Side-chain replacements in a minibinder designed against RuvC

The target was the crossover junction endodeoxyribonuclease RuvC from a Candidatus Parcubacteria bacterium, a member of the enzyme family that resolves Holliday junctions. Its site comprised an exposed strand, a neighbouring helix and nearby loops.

Target sequence: MPLETTRGRIIVGIDPGTARCGYGVVVVKRRELALRACGLITTAAGADRSERLARLQTALEQILKRHRPHRVAVEELFFSKNVKTAMAVAEARGVVLAASARLKIPVDAISPGTIKQSLTSFGRASKQQVGKMVALILGLAKPPRPDDVADALACAITCAWRER

Starting sequence of the 80-residue binder: MTEEQRKRLNELIERLREKAKEKGIKALKVEISEDPSPDYPDVKIYISNDPSRPYENSYHYAAVIFEDLLEMVEDFIENL

Predicted starting complex, target first:
């Protein structure tokens, strides 16, 4: 049976990175949000960059094909003084965009500031509190780990709230 | 996770070990965890073709519905 939008929408949130990429799959039903799946993909920092990106693409495509989300939410780049870090994040983000486009899934870019503002409106917002807020919003007994997963879920939650 | 669910997951993990051997993967480690919750266990798969860096790549899958977890691990095996 195909997915029915009236029973709920699925949003996949991504915290992109070449070395570590978090993902979170959230079901949105009216105003309720529920965790469906989550996880992390890591690759060795010393390994060939093109092979690392290929592994990331394969893993992301598997996740997107499995869950068939209505939308992918990806964290927008937050530029820092470290150009190499910014470039690695941009490369991973490019993989997310390309994988989503190949599967015809629309993508929303969510700024770190928008995510923080969204969580602040729900409760106190700090980096140490993102996991706790995610757990509260999704009805989890404990914060999801590691932080990359919590950040990916926060991105999905923010996307869901922006779409009402 | 029920005892039956764990048995099914372990059988799937044995299939993963066999596929990894076929593909010439030099190091494979699989961890099953119920942290933070037994209601959505996770599977962490570590693979490497460099024995000096045995845990260089990892894939962490967790799902609320157990069948979704199995299917995600199955997808990983099929694309290994």
């Amino acid at each position: 049976m195909p997915l029915e939008t009236t029973r709920g929408r699925i949003i996949v949130g991504i915290d992109p990175g070449t070395a570590r990429c978090g993902y979170g799959v959230v079901v949105v039903k009216r105003r309720e949000l529920a965790l469906r799946a989550c996880g992390l993909i890591t690759t060795a920092a010393g390994a060939d960059r093109s092979e690392r990106l290929a592994r990331l693409q394969t893993a992301l495509e598997q996740i997107l094909k499995r869950h068939r989300p209505h939308r992918v939410a990806v964290e927008e780049l937050f530029f820092s003084k470290n150009v190499k870090t910014a470039m690695a994040v941009a490369e991973a983000r490019g993989v997310v965009l390309a994988a989503s486009a190949r599967l015809k899934i629309p993508v929303d870019a969510i700024s770190p500031g928008t995510i923080k503002q969204s969580l602040t409106s729900f409760g106190r917002a700090s980096k140490q509190q993102v996991g706790k807020m995610v757990a509260l919003i999704l009805g989890l007994a404990k914060p999801p780990r590691p932080d990359d997963v919590a950040d990916a879920l926060a991105c999905a939650i923010t996307c869901a709230w922006r779409e009402r | 996770m029920t005892e039956e669910q764990r048995k099914r997951l372990n059988e799937l993990i044995e299939r993963l070990r066999e596929k990894a051997k076929e593909k010439g993967i030099k190091a494979l480690k699989v961890e099953i965890s119920e942290d933070p919750s037994p209601d959505y266990p996770d599977v962490k798969i570590y693979i490497s073709n460099d024995p000096s860096r045995p845990y260089e790549n990892s894939y962490h899958y967790a799902a609320v519905i157990f069948e979704d977890l199995l299917e995600m691990v199955e997808d990983f095996i099929e694309n290994l």

All structures and outcomes were computed, so each change in binding is a prediction rather than a measurement. In the starting model, the binder's third strand paired with the target strand, with backbone hydrogen bonds extending from target R36 to A44. The binder's second helix faced target Q62 and R66, while a binder loop reached target L35, L140, K142 and R145. Every replacement was made in the binder, and each mutant was built from and compared with the baseline, the best design up to that point.

The first mutant combined I47Y and E56I, and its predicted affinity was much lower. I47, in the binder's second strand, had only grazed target R55. E56, in the third strand, had rested against target A44 and shared a backbone hydrogen bond with it. The mutant could not be placed reliably on the target, so its contacts were unknown. A bulky ring at 47 or the loss of an acid at 56 might have been responsible, but the two could not be separated.

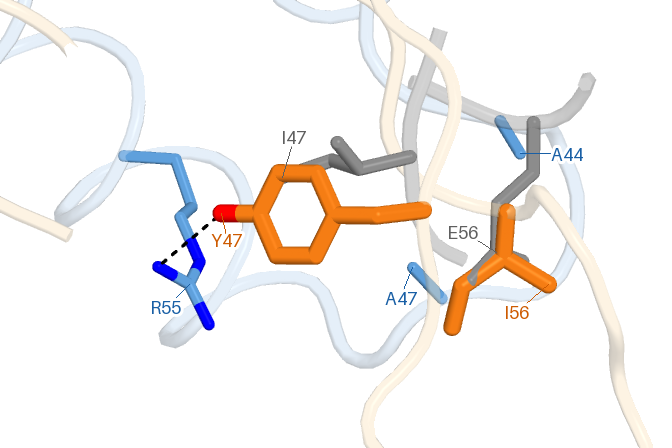
E56I and I47Y are shown with target A44, A47 and R55, with old side chains in gray, new ones in orange and target residues in blue. Dashes in these pictures mark polar contacts in a single prediction; the text counts only contacts that most of the models share.

H60E was predicted to be very harmful. H60, midway along the binder's third strand, had lain against target G39 and L40, with its backbone hydrogen-bonded to target L40 and Y23. No dependable binding arrangement emerged with glutamate. Since glutamate can offer the same backbone groups, the side chain was the likely cause: a flat ring can cover the surface over a glycine, whereas a carboxylate is costly to shield from water.

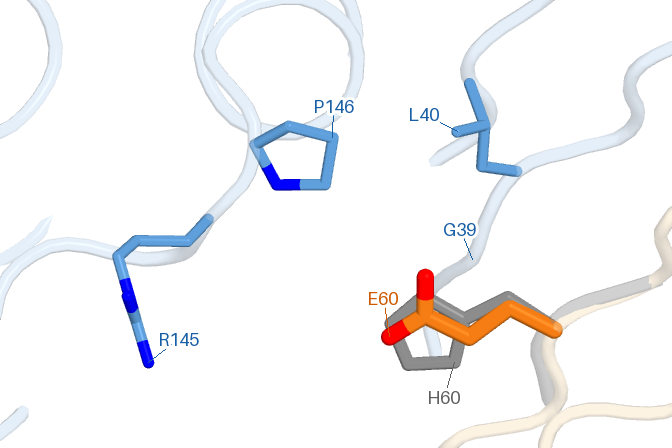
H60E is shown with target G39, L40, R145 and P146, with the mutant overlaid on the earlier design's pose.

With E71Y, the modelled interaction became far weaker. E71, in the binder's second helix, had lain alongside target R66 and formed a salt bridge with it. The mutant's position on the target was uncertain. Tyrosine can stack against arginine but cannot balance its charge, which suggested that the acid mattered here.

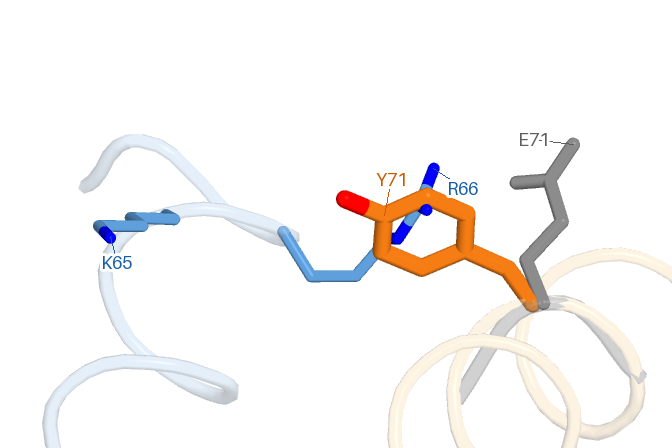
E71Y is shown with target K65 and R66, with the mutant superimposed on the earlier design's pose.

The I47L mutant was markedly inferior by the score. Leucine, like isoleucine, made only glancing contact with target R55, so the contacts did not explain the result. Leucine generally favours strands less than isoleucine does, but an effect on the binder's fold remained conjecture.

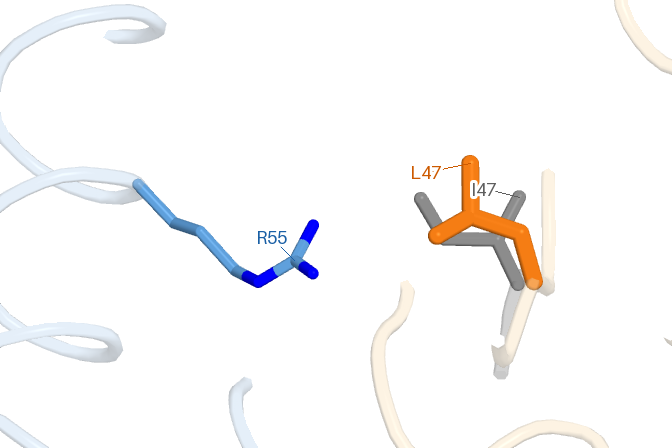
I47L is shown with target R55.

When I47L was combined with V64P, predicted affinity was higher. Binder L47 again only brushed target R55. At position 64, in the loop following the binder's third strand, proline kept valine's contacts with target L35 and R36 but lost the backbone hydrogen bond to R36, consistent with its lack of an amide hydrogen. Binder Y61 also came into contact with target Q62. Because I47L alone had fared poorly, the gain pointed to V64P, at least in the presence of L47. Proline may have stiffened the loop enough to outweigh the missing bond. Both replacements were carried forward into the new baseline.

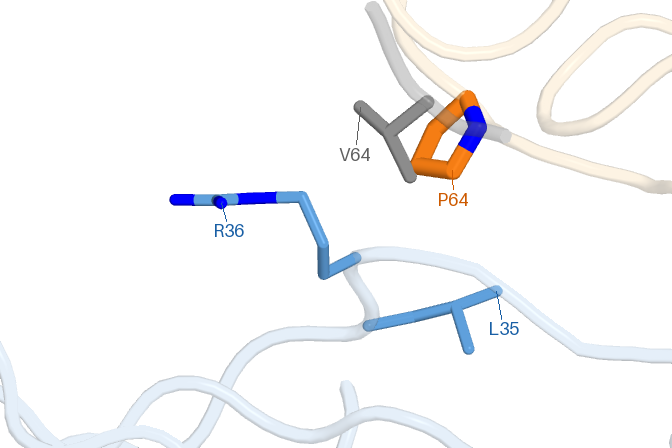
V64P is shown with target L35 and R36.

E56L together with D75F made the modelled interaction much weaker. Binder L56 preserved both the contact and the backbone bond with target A44. In the second helix, binder F75 spread over target Q62, K65 and R66 but could not replace the salt bridge from D75 to R66. Binder M72 gained contacts with target Y23 and H67, and binder N79 with target Q62, while Y61 lost its hold on Q62 and M72 its backbone bond to it. Added nonpolar contact may have been a poor exchange for these polar interactions, although E56L could also have contributed.

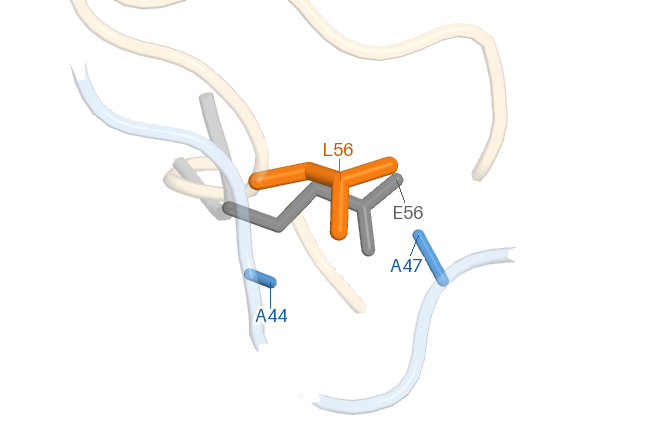
E56L is shown with target A44 and A47.

D75S lowered predicted affinity sharply. Serine still touched target Q62, but the salt bridge to target R66 was gone. This single replacement supported the inference that position 75 needed its negative charge, since neither a small polar residue nor the preceding aromatic one had served.

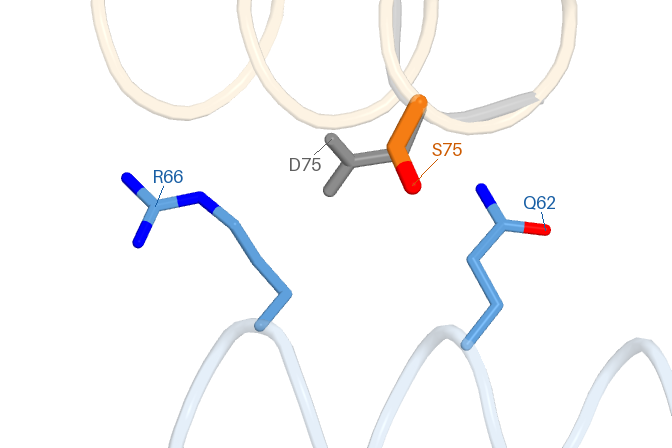
D75S is shown with target Q62 and R66.

The pair A62E and F76Y was predicted to be strongly harmful. Binder A62, in the third strand, had sat against target C38 and shared a backbone hydrogen bond with it. Glutamate retained that bond, touched target Y23 and A37, formed a salt bridge with target R66 and hydrogen-bonded to target H67. In the second helix, binder F76 had only skimmed target Q62, and tyrosine made no persistent contact. The binder adopted a different pose, so the new interactions belonged to another arrangement and could not simply be added to the old ones. Neither replacement was tested alone.

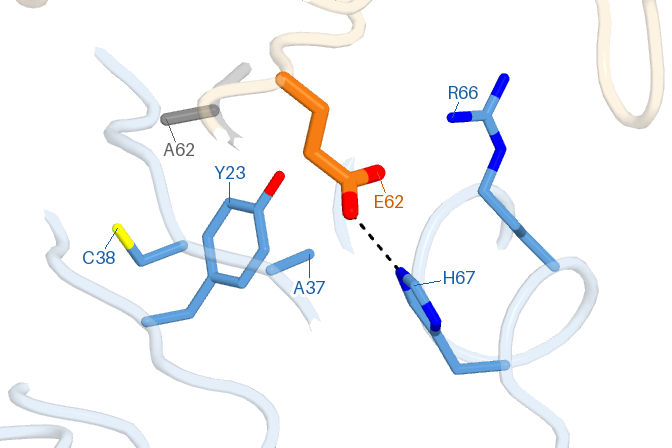
A62E is shown with target Y23, A37, C38, R66 and H67.

A mutant carrying D35L and E56I had far lower predicted affinity. Binder D35, in a loop, had formed a salt bridge with target R145, which leucine cannot do, and E56 had held the end of the strand pairing at target A44. No trustworthy pose was obtained. Loss of the salt bridge was a plausible cause, but E56I had also been present in an earlier mutant that could not be placed.

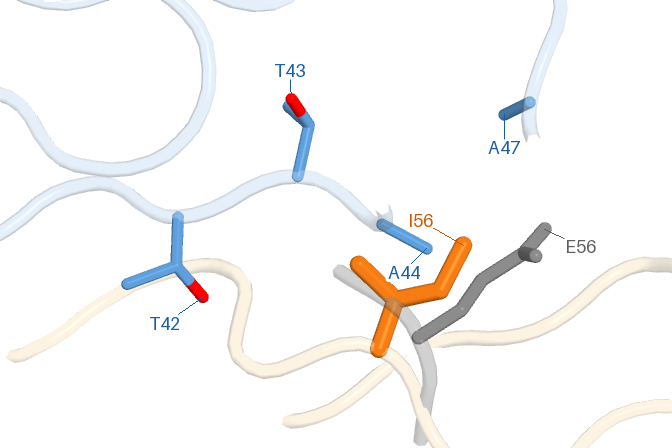
E56I is shown with target T42, T43, A44 and A47, with the mutant laid over the earlier design's pose.

E56A with A62D was inferior by the score. Binder A56 lost the interactions with target A44 and was left faintly touching target G139. Binder D62 kept the backbone bond to target C38, added hydrogen bonds to target Y23 and H67, and formed a salt bridge with target R66. The pose again differed from that of the baseline. An acid at 62 may have drawn the binder into a less favourable arrangement, although the effect of E56A could not be excluded.

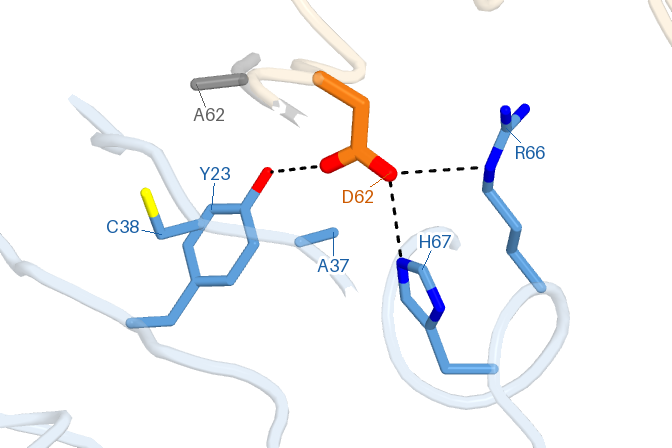
A62D is shown with target Y23, A37, C38, R66 and H67.

N57F strengthened the modelled interaction. In the binder's third strand, asparagine had touched only target R55, whereas phenylalanine lay against target T43, A47, E51, R52 and R55. Although several of these residues are charged, their hydrocarbon stems, together with the threonine and alanine, probably offered a good seat for a ring. Elsewhere, binder S37 and Y40 gained interactions with target K142, while binder D39 lost a hydrogen bond to target A141 and binder E56 kept only its backbone bond to target A44. N57F was added to the baseline.

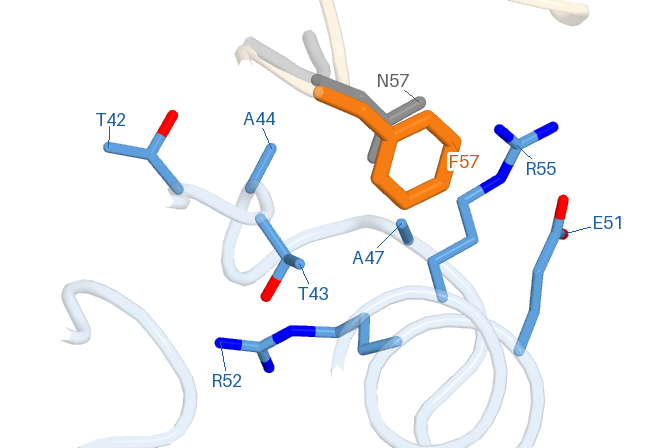
N57F is shown with target T42, T43, A44, A47, E51, R52 and R55.

Y61S combined with A62I caused a large fall in predicted affinity. Binder Y61 had leaned on target Q62 and hydrogen-bonded to it, whereas serine only just reached target Y23 and C38. Binder I62 kept alanine's interactions with C38, but the pose shifted, and contacts were lost from binder S37 to target K142, binder Y40 to target L35, and binder Y59 to target R55. Removal of the tyrosine, crowding by isoleucine, or both might have unsettled the strand.

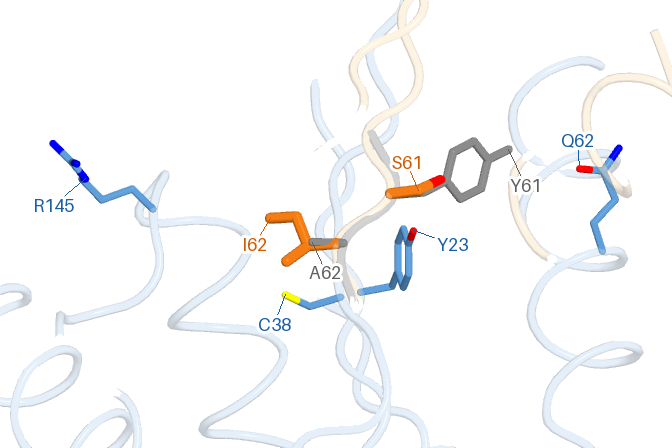
A62I and Y61S are shown with target Y23, C38, Q62 and R145.

With Y40M and P64F, the modelled interaction was weaker. In its loop, binder Y40 had touched target L35 and L140 and hydrogen-bonded to the backbone of target K142, but methionine retained only the L35 contact. Binder F64 restored the backbone bond to target R36 while losing contact with L35. The salt bridge from binder D35 to target R145 also disappeared, as did the interactions of binder H60 with target Y23 and G39. Regaining a backbone bond was evidently not enough, though the loss could not be assigned to either replacement.

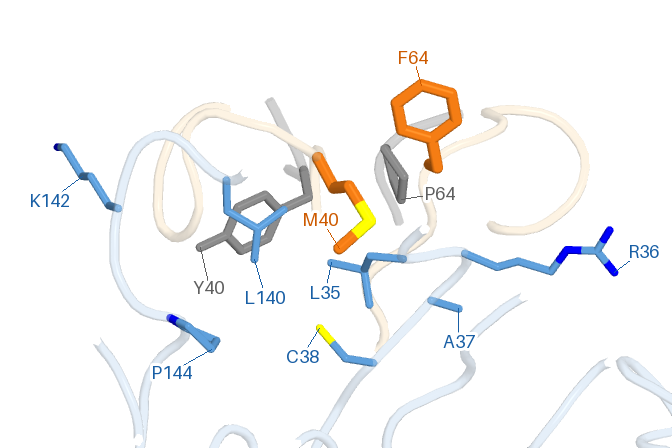
Y40M and P64F are shown with target L35, R36, A37, C38, L140, K142 and P144.

F57Y was predicted to be harmless, with essentially no change in affinity. Tyrosine covered target T43, A47, R52 and R55 as phenylalanine had, although it no longer touched target E51. The ring appeared to be the useful feature, with the hydroxyl adding no evident benefit. The baseline kept F57.

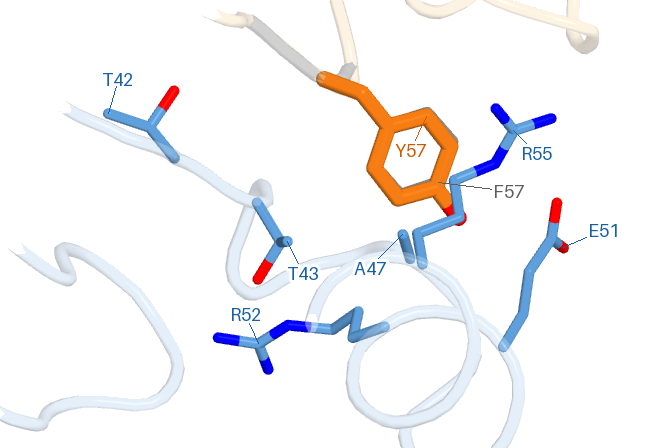
F57Y is shown with target T42, T43, A47, E51, R52 and R55.

The mutant with F57D and M72L was greatly inferior by the score. Binder D57 formed a salt bridge with target R55 and a hydrogen bond to the backbone of target A44, but gave up the ring's broad coverage. In the second helix, binder L72 kept methionine's backbone bond to target Q62 and lost its contact with target A37. Binder D39 gained interactions with target L140 and A141, while binder S37 and Y40 let go of target K142 and binder E56 lost its backbone bond to A44. The result fitted a preference for a ring at 57, although M72L may have shared responsibility.

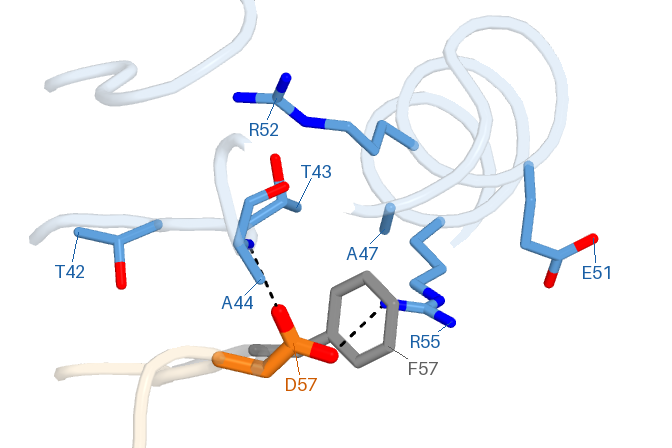
F57D is shown with target T42, T43, A44, A47, E51, R52 and R55.

A63L was predicted to be highly harmful. Both side chains, located just beyond the binder's third strand, touched target A37. With leucine, however, the pose shifted and binder P36, S37 and Y40 all lost their interactions with target K142. The space beside A37 probably accommodated little more than a methyl group.

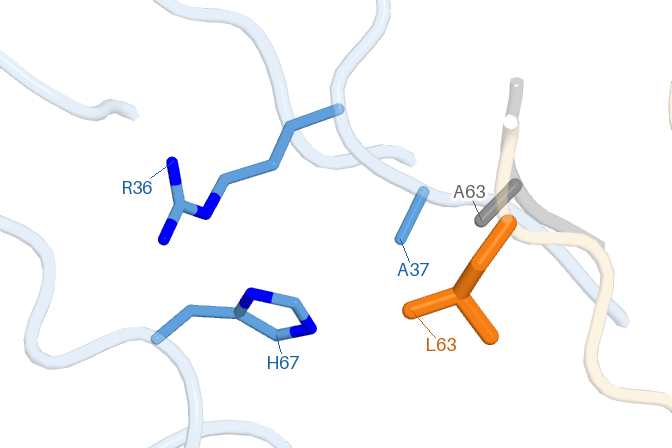
A63L is shown with target R36, A37 and H67.

The best design overall carried I47L, N57F and V64P. Its predicted affinity was far higher than that of the starting design, and its interface was modelled with confidence.

Final binder sequence: MTEEQRKRLNELIERLREKAKEKGIKALKVEISEDPSPDYPDVKIYLSNDPSRPYEFSYHYAAPIFEDLLEMVEDFIENL

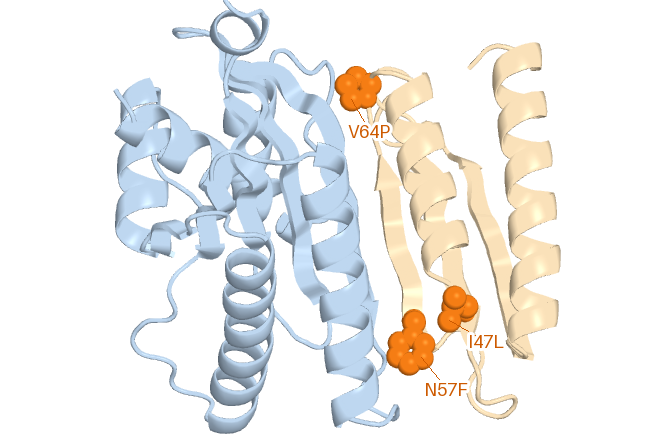
The whole final complex is shown with the target in pale blue, the binder in pale orange and the side chains that differ from the start as orange spheres.

Taken together, the predictions favoured a binder strand paired with the target from C38 to A44, with a suitable side chain at each step. Binder position 57 was best served by phenylalanine or tyrosine against the patch around target T43, A47, R52 and R55. Histidine was preferred to glutamate at binder position 60, alanine to leucine at 63, and proline to valine at 64, the last tested alongside L47. Acids at binder positions 71 and 75 were favoured opposite target R66. The evidence for keeping binder D35, Y40, E56, Y61, A62 and M72 was less direct, because these were replaced only in pairs. The predictions argued against removing the acids facing target R66, against enlarging the alanines beside target A37 and C38, and against pursuing new salt bridges at the expense of the aromatic contact or the established pose.